# Substitutions in a minibinder against a PIN domain-containing protein

The starting design was a 94-residue minibinder that laid two helices against its target, a PIN domain-containing protein.

Target sequence: MRPIYIDVCALSRPFDDQSFLRIRLETEALNLILLNVREGRYTLLISPVHLNEIEAISETYERVELLLILDKLGEPIKVDLTKTRERAEELVKLNFGVADAAHIAFAEQAGAQFITCDDILIKKCLKHQMKVWCGSPVTFCEKEDLK

Starting binder sequence: DRDRDRFSEDYLDILFMFAEFVQDDDDDDDDDDDDDSSYIFLEYVLFAAYANKLFPLIQSGEITPDEAYEMMKKYRAFIRALIKIEKKIKKEKQ

Structure prediction before any mutation:
Amino acid sequence: MRPIYIDVCALSRPFDDQSFLRIRLETEALNLILLNVREGRYTLLISPVHLNEIEAISETYERVELLLILDKLGEPIKVDLTKTRERAEELVKLNFGVADAAHIAFAEQAGAQFITCDDILIKKCLKHQMKVWCGSPVTFCEKEDLK
Amino acid sequence: DRDRDRFSEDYLDILFMFAEFVQDDDDDDDDDDDDDSSYIFLEYVLFAAYANKLFPLIQSGEITPDEAYEMMKKYRAFIRALIKIEKKIKKEKQ
């Protein structure tokens, strides 16, 4: 099974303003990825960062729906926490936001491809040669030839 | 910036205290039913909600990270006791 890690900004796209074309395209790409998780092509991984960020979402409908998606489709990560924390600290020193650094550190330690809608984060990932593939939902669907 | 560095350190301290709590192997396996992934994720959600209530208290200094970890352990024991009772009731109804 091929592990993937989707950050909360990407998972939340279906709840963002769909009047914007980019948001609709990212939402459709995300839905296609989640369909392929449901079909068994990918293992969707969950870290403690997901739970902390989702629990902080004030919109009850969004919070509940995201938790239901992760309950149905996700699998909790179990990794060496000492190595994961060390990597997160390295990424913070490279000017990643601390939550982004934690997401990526967990994804790397689990060997999971990292999916985010944050363009600035993707550029940082490419610049610093992350240990795992990093990109948007749309780019992920393209490279995986998902239909 | 010192304020940014302190915030990042505090965030990672709290996050990894929670991560260690979640990965703790001190609980016994259920001895009669081997799969109910809804209980595993239910525990995750309940523990995360409780930890989010504790995080501001740690950041304010009202409790230490060690005190928060012990509170999390007591909460986990309570939740797991309730789940065991629920499993027994469900089996007795079958």

On the binder's first helix, Ser8, Tyr11 and Leu12 gathered around target Val98, while Leu15 and Phe18 met target Pro48. Binder Phe16 lay among target Leu81, Thr84, Arg85 and Phe106, and binder Asp13 formed a salt bridge with that arginine. The second helix covered a neighboring surface that included target Ile46, Leu51, Leu67 and Leu70. All structures and effects on binding described here came from computation, not experiment.

Each round tested one substitution in the parent, meaning the best design up to that point.

## Round 1: R4N

R4N seemed not to matter for predicted binding. Binder Arg4, near the start of the first helix, had no stable contact with the target, and neither did the shorter, neutral asparagine. The starting design remained the parent.

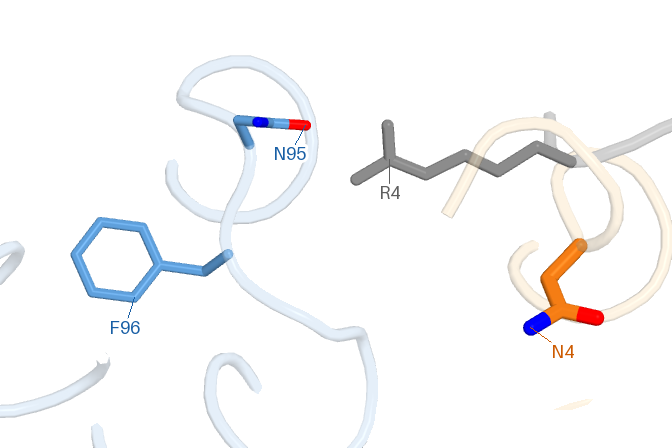
R4N near target Asn95 and Phe96, with the old side chain in gray, the new one in orange and target residues in blue. These views use one predicted model apiece and draw its polar contacts as dashes; the text counts only contacts that most of the models share.

## Round 2: R4H

After R4H, the binder was expected to bind as before. Histidine offered a ring at the same position but also found no lasting partner on the target, and it was not adopted.

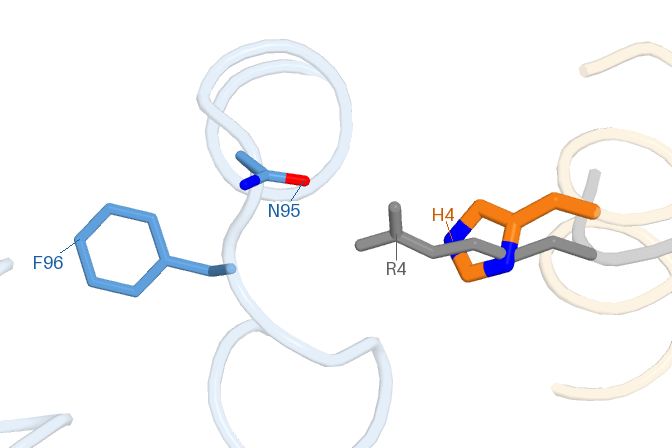
R4H with target Asn95 and Phe96.

## Round 3: Y44I

Y44I left the predicted strength of the interaction essentially alone. On the second helix, binder Tyr44 had touched target Leu51 and Pro76. Isoleucine reached only Leu51, which also gained a contact from binder Phe18. That added hydrophobic packing may have offset the loss of the ring. The parent kept its tyrosine.

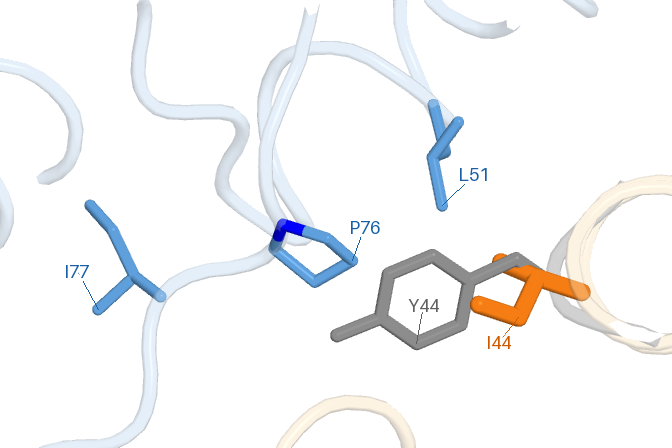
Y44I with target Leu51, Pro76 and Ile77.

## Round 4: R4Q

The R4Q variant was predicted to bind about as strongly as the parent. Glutamine, like arginine, asparagine and histidine, made no persistent target contact, suggesting that position 4 lay outside the working interface. Binder Arg4 stayed.

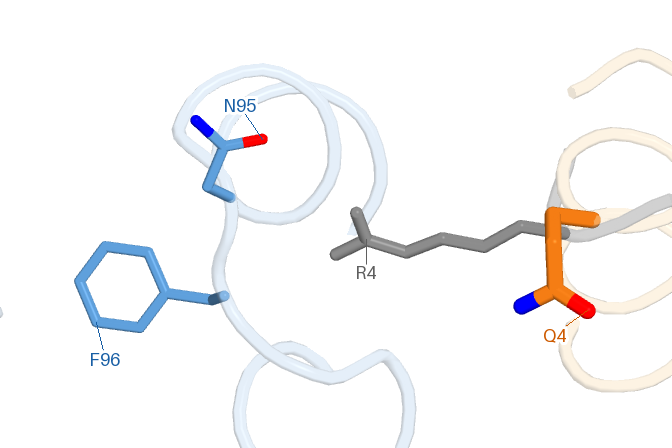
R4Q with target Asn95 and Phe96.

## Round 5: L12W

With L12W, the binder's modelled grip on the target was far worse. Leu12, on the binder's first helix, had rested against target Val98, whereas the tryptophan variant could not be placed reliably on the target. The bulky indole may not have fitted a space suited to leucine, although no dependable structure confirmed this. The substitution was dropped.

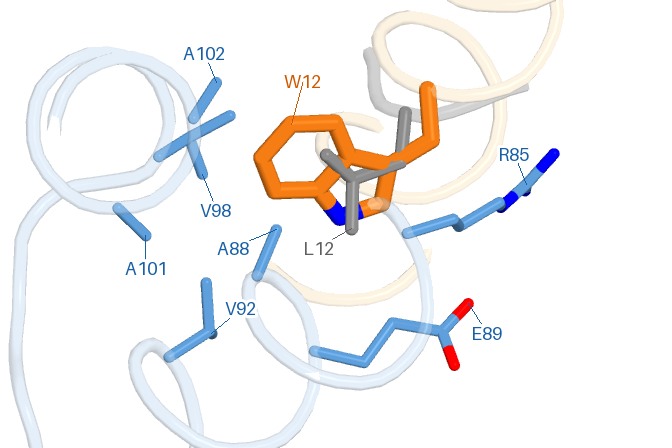
L12W amid target residues including Ala88, Val92, Val98 and Ala102.

## Round 6: L15H

L15H appeared to make little difference to computed binding. Binder Leu15 had packed against target Pro48 and Val49. Histidine met target Asn52 instead, as did binder Phe18. This part of the first helix apparently bordered both nonpolar and polar surface, so one set of contacts could stand in for the other. The parent was unchanged.

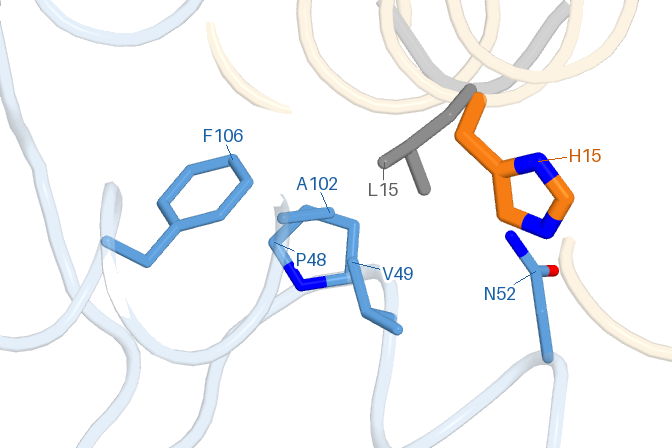
L15H with target Pro48, Val49, Asn52, Ala102 and Phe106.

## Round 7: A51S

After A51S, the binder was predicted to bind far more tightly. Ala51, on the binder's second helix, had lacked a stable contact, but serine formed a hydrogen bond to target Asn52. On the first helix, binder Phe7 gained packing against target Val98, and binder Phe18 against target Asn52.

Serine adds a hydroxyl with little extra bulk, which suits a close approach to an asparagine. The new bond may have helped seat both helices, which would account for so large an effect from so small a change. The A51S variant became the parent.

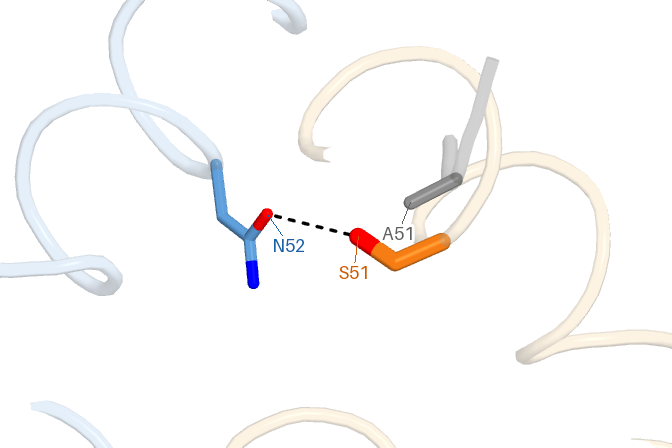
A51S with target Asn52.

## Round 8: L12Q

L12Q greatly weakened the predicted interaction. Where binder Leu12 had packed against target Val98, glutamine left the complex without a trustworthy arrangement. Glutamine is close to leucine in size but polar, so burying its amide was probably costly. Together with the tryptophan result, this suggested a need for both moderate size and hydrophobicity. Leucine was retained.

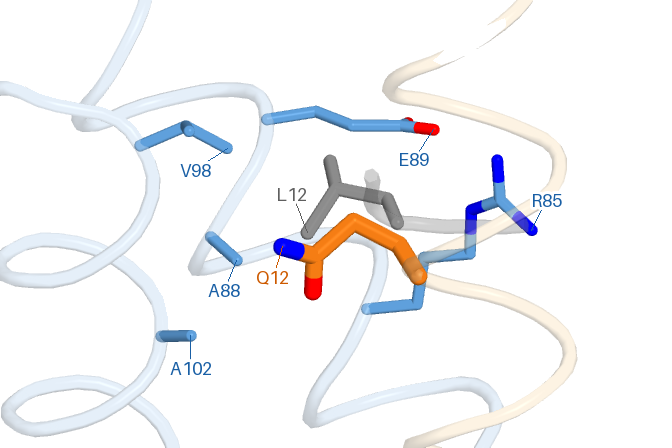
The L12Q variant laid onto the parent's pose, with target Arg85, Ala88, Glu89, Val98 and Ala102.

## Round 9: D25S

The D25S variant was expected to bind about as well as the parent. Asp25, in an acidic loop of the binder, had formed a salt bridge with target Lys78, and serine held no contact in its place. The bridge probably contributed little, as is common for charge pairs on flexible loops. Serine was not carried forward.

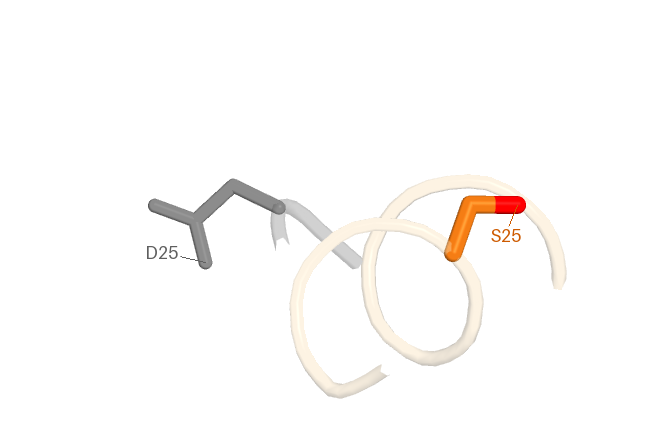
D25S, with the parent laid onto the new pose and no target residue near enough to draw.

## Round 10: Y11V

With Y11V, the binder held the target less well in the prediction. Binder Tyr11 had spanned target Val98 and Ala99, but valine reached only Val98. Binder Phe7 and Ser8 also lost Val98, and binder Leu15 lost target Pro48.

New contacts appeared, from binder Phe16 to target Ala88 and from binder Leu15 and Asn52 to the target's own Asn52, but they evidently did not compensate. The short side chain may have left the start of the first helix poorly supported. Tyrosine stayed.

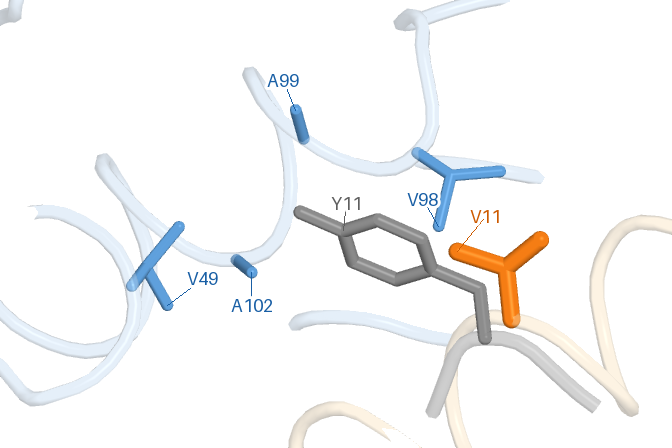
Y11V with target Val49, Val98, Ala99 and Ala102.

## Round 11: D25E

D25E seemed to have no real bearing on modelled binding. Glutamate preserved the negative charge of binder Asp25 but not its salt bridge to target Lys78. As with serine, the loss carried no apparent cost, supporting the view that the bridge was dispensable. The parent kept aspartate.

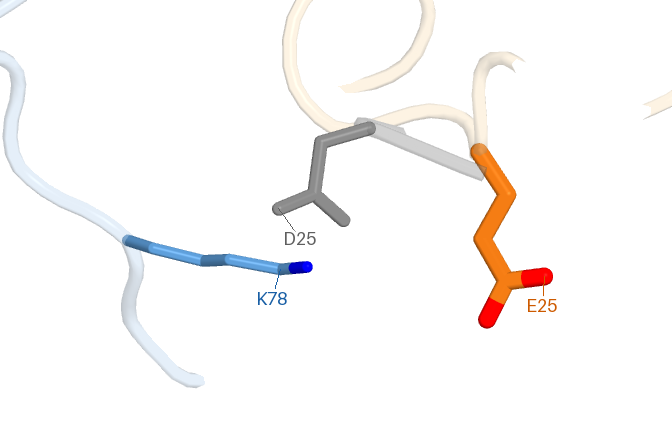
D25E with target Lys78.

## Round 12: Y11E

After Y11E, the binder was predicted to bind more loosely. Glutamate kept the tyrosine's contact with target Val98 but not with Ala99, and the binder shifted. Its Phe7 and Ser8 left target Val98, and its Phe18 left target Asn52. Binder Leu15 now met that asparagine, and binder Ile40 reached target Ile46 and Asp71. A carboxylate was probably a poor replacement for an aromatic ring over a nonpolar patch, and the variant was set aside.

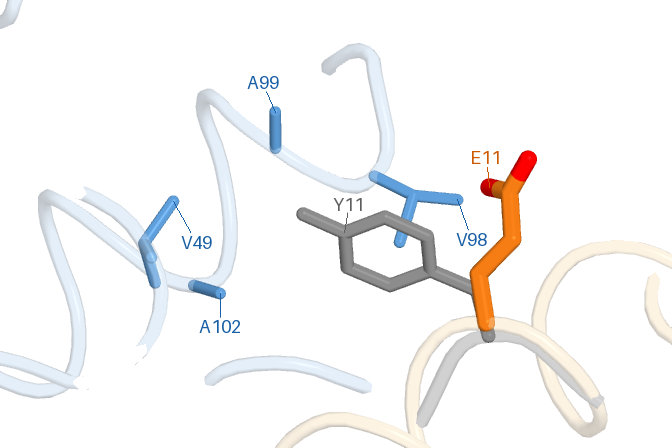
Y11E with target Val49, Val98, Ala99 and Ala102.

## Round 13: A49K

A49K strengthened the computed interaction with the target. On the second helix, binder Ala49 had only grazed target Glu55. Lysine lay against that glutamate and formed a salt bridge with it. Its length and positive charge plausibly engaged an acidic group that alanine could not use. This variant, which also carried A51S, became the parent.

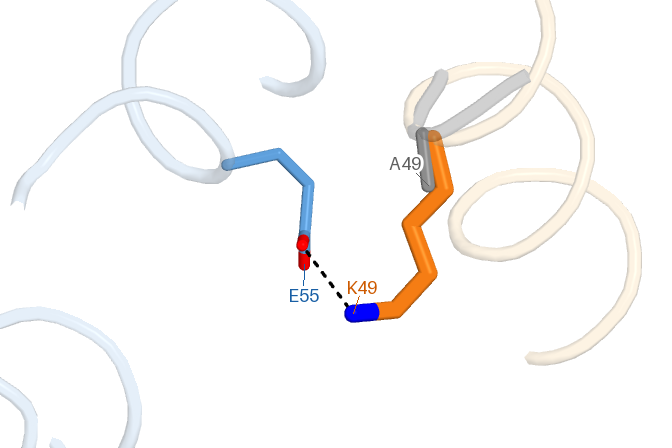
A49K with target Glu55.

## Round 14: A48G

The A48G variant was predicted to bind with much the same strength as its parent. Binder Ala48 had rested on target Leu51 and Glu55, while glycine only brushed these and target Asn52. Along the same helix, binder Ile40 gained contact with target Pro76, and binder Tyr44 with target Ile46, perhaps making up for the missing methyl group. Alanine was kept.

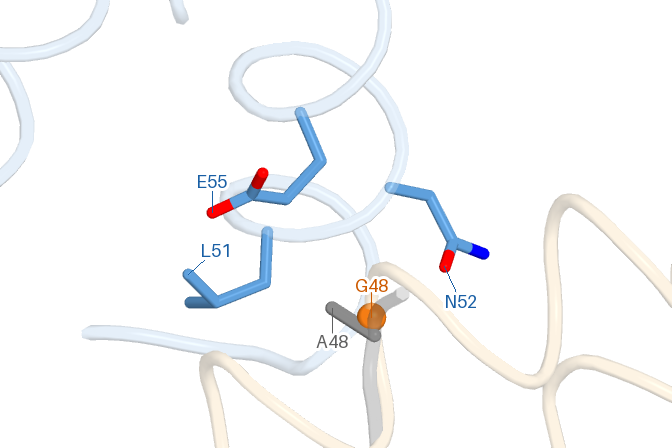
A48G with target Leu51, Asn52 and Glu55.

## Round 15: A19E

With A19E, the binder's predicted hold on the target weakened. Ala19, on the binder's first helix, had touched target Leu81. Glutamate touched both Leu81 and Pro48, and binder Leu12 gained target Ala88. However, binder Phe18 lost target Leu51, and binder Gln23 lost both its packing against target Lys78 and its hydrogen bond to the backbone of target Val79.

A larger, charged side chain between nonpolar residues probably disturbed the neighboring turn of the helix. The substitution was not retained.

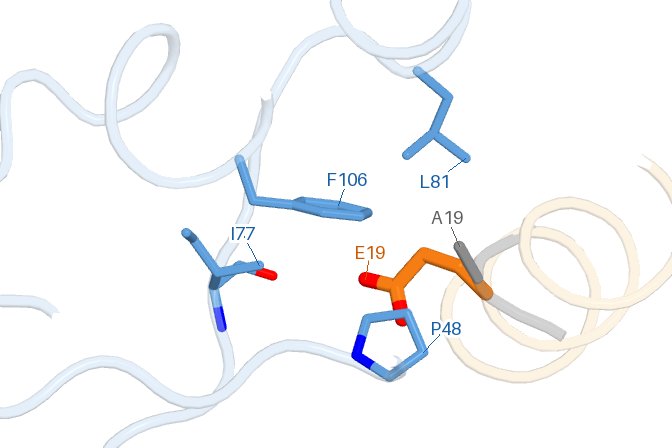
A19E with target Pro48, Ile77, Leu81 and Phe106.

## Round 16: Y11L

Y11L appeared to hurt predicted binding severely. Leucine preserved the contact with target Val98 but lost Ala99. Binder Phe7 and Ser8 again came away from Val98, although binder Ala19 gained target Pro48.

Valine, glutamate and leucine all shared these losses, suggesting that the site favored the reach and shape of tyrosine and that hydrophobicity alone was not enough. The contacts did not explain why the drop was larger with leucine. The parent kept Tyr11.

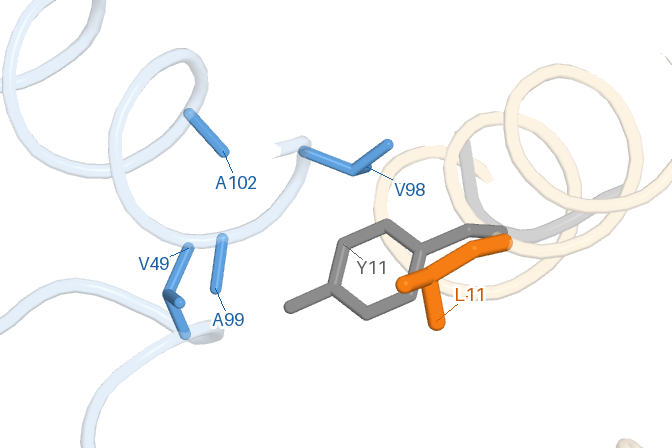
Y11L with target Val49, Val98, Ala99 and Ala102.

## Round 17: I40A

After I40A, binding was expected to remain about the same. Neither isoleucine nor alanine held a steady target contact from this position on the second helix. Elsewhere, binder Ala19 met target Pro48, binder Glu20 met target Leu81, and binder Tyr44 formed a hydrogen bond to the backbone of target Ser47, while binder Phe41 lost target Leu51. These adjustments brought no clear net benefit, and the parent stood.

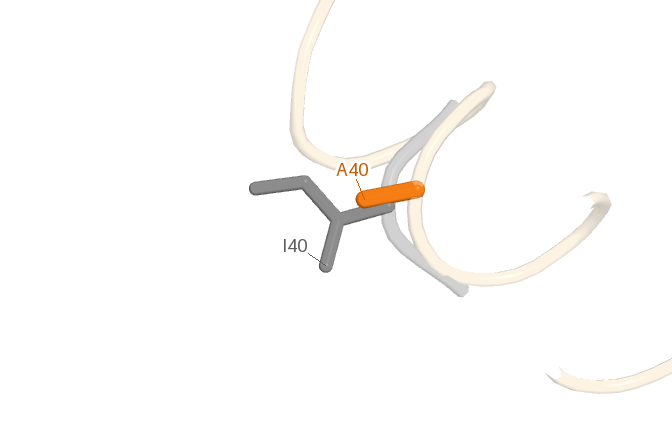
I40A, with no target residue near enough to draw.

## The final design: A49K/A51S

The best design was A49K/A51S. It was predicted to bind far better than the starting design, and its interface was modelled with confidence.

Final binder sequence: DRDRDRFSEDYLDILFMFAEFVQDDDDDDDDDDDDDSSYIFLEYVLFAKYSNKLFPLIQSGEITPDEAYEMMKKYRAFIRALIKIEKKIKKEKQ

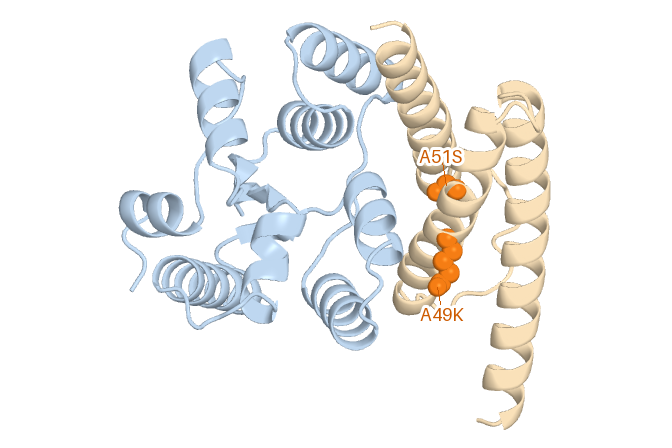
The whole final complex, with the target in pale blue, the binder in pale orange and the A49K/A51S side chains as orange spheres.

## What the predictions favored for this target

On the first helix, the predictions favored close nonpolar packing around target Val98 and Ala99. Binder position 11 did best with tyrosine, whose ring reached both residues. Position 12 did best with leucine, apparently for its moderate size and hydrophobicity, and position 19 preferred a small alanine to glutamate beside target Leu81. Binder Phe16 and Phe41 made broad contacts, and binder Asp13 and Gln23 supplied polar links, but none of these was substituted, so their preferences remained untested.

On the second helix, the predicted gains came from giving polar target residues a matching partner: a small hydroxyl at binder position 51 for target Asn52, and a long, positive side chain at position 49 for target Glu55. The substitutions tried at binder positions 4, 15, 25, 40, 44 and 48 made little difference. The predictions argued against shorter aliphatic or acidic side chains at position 11, very bulky or polar ones at position 12, and a larger, acidic one at position 19.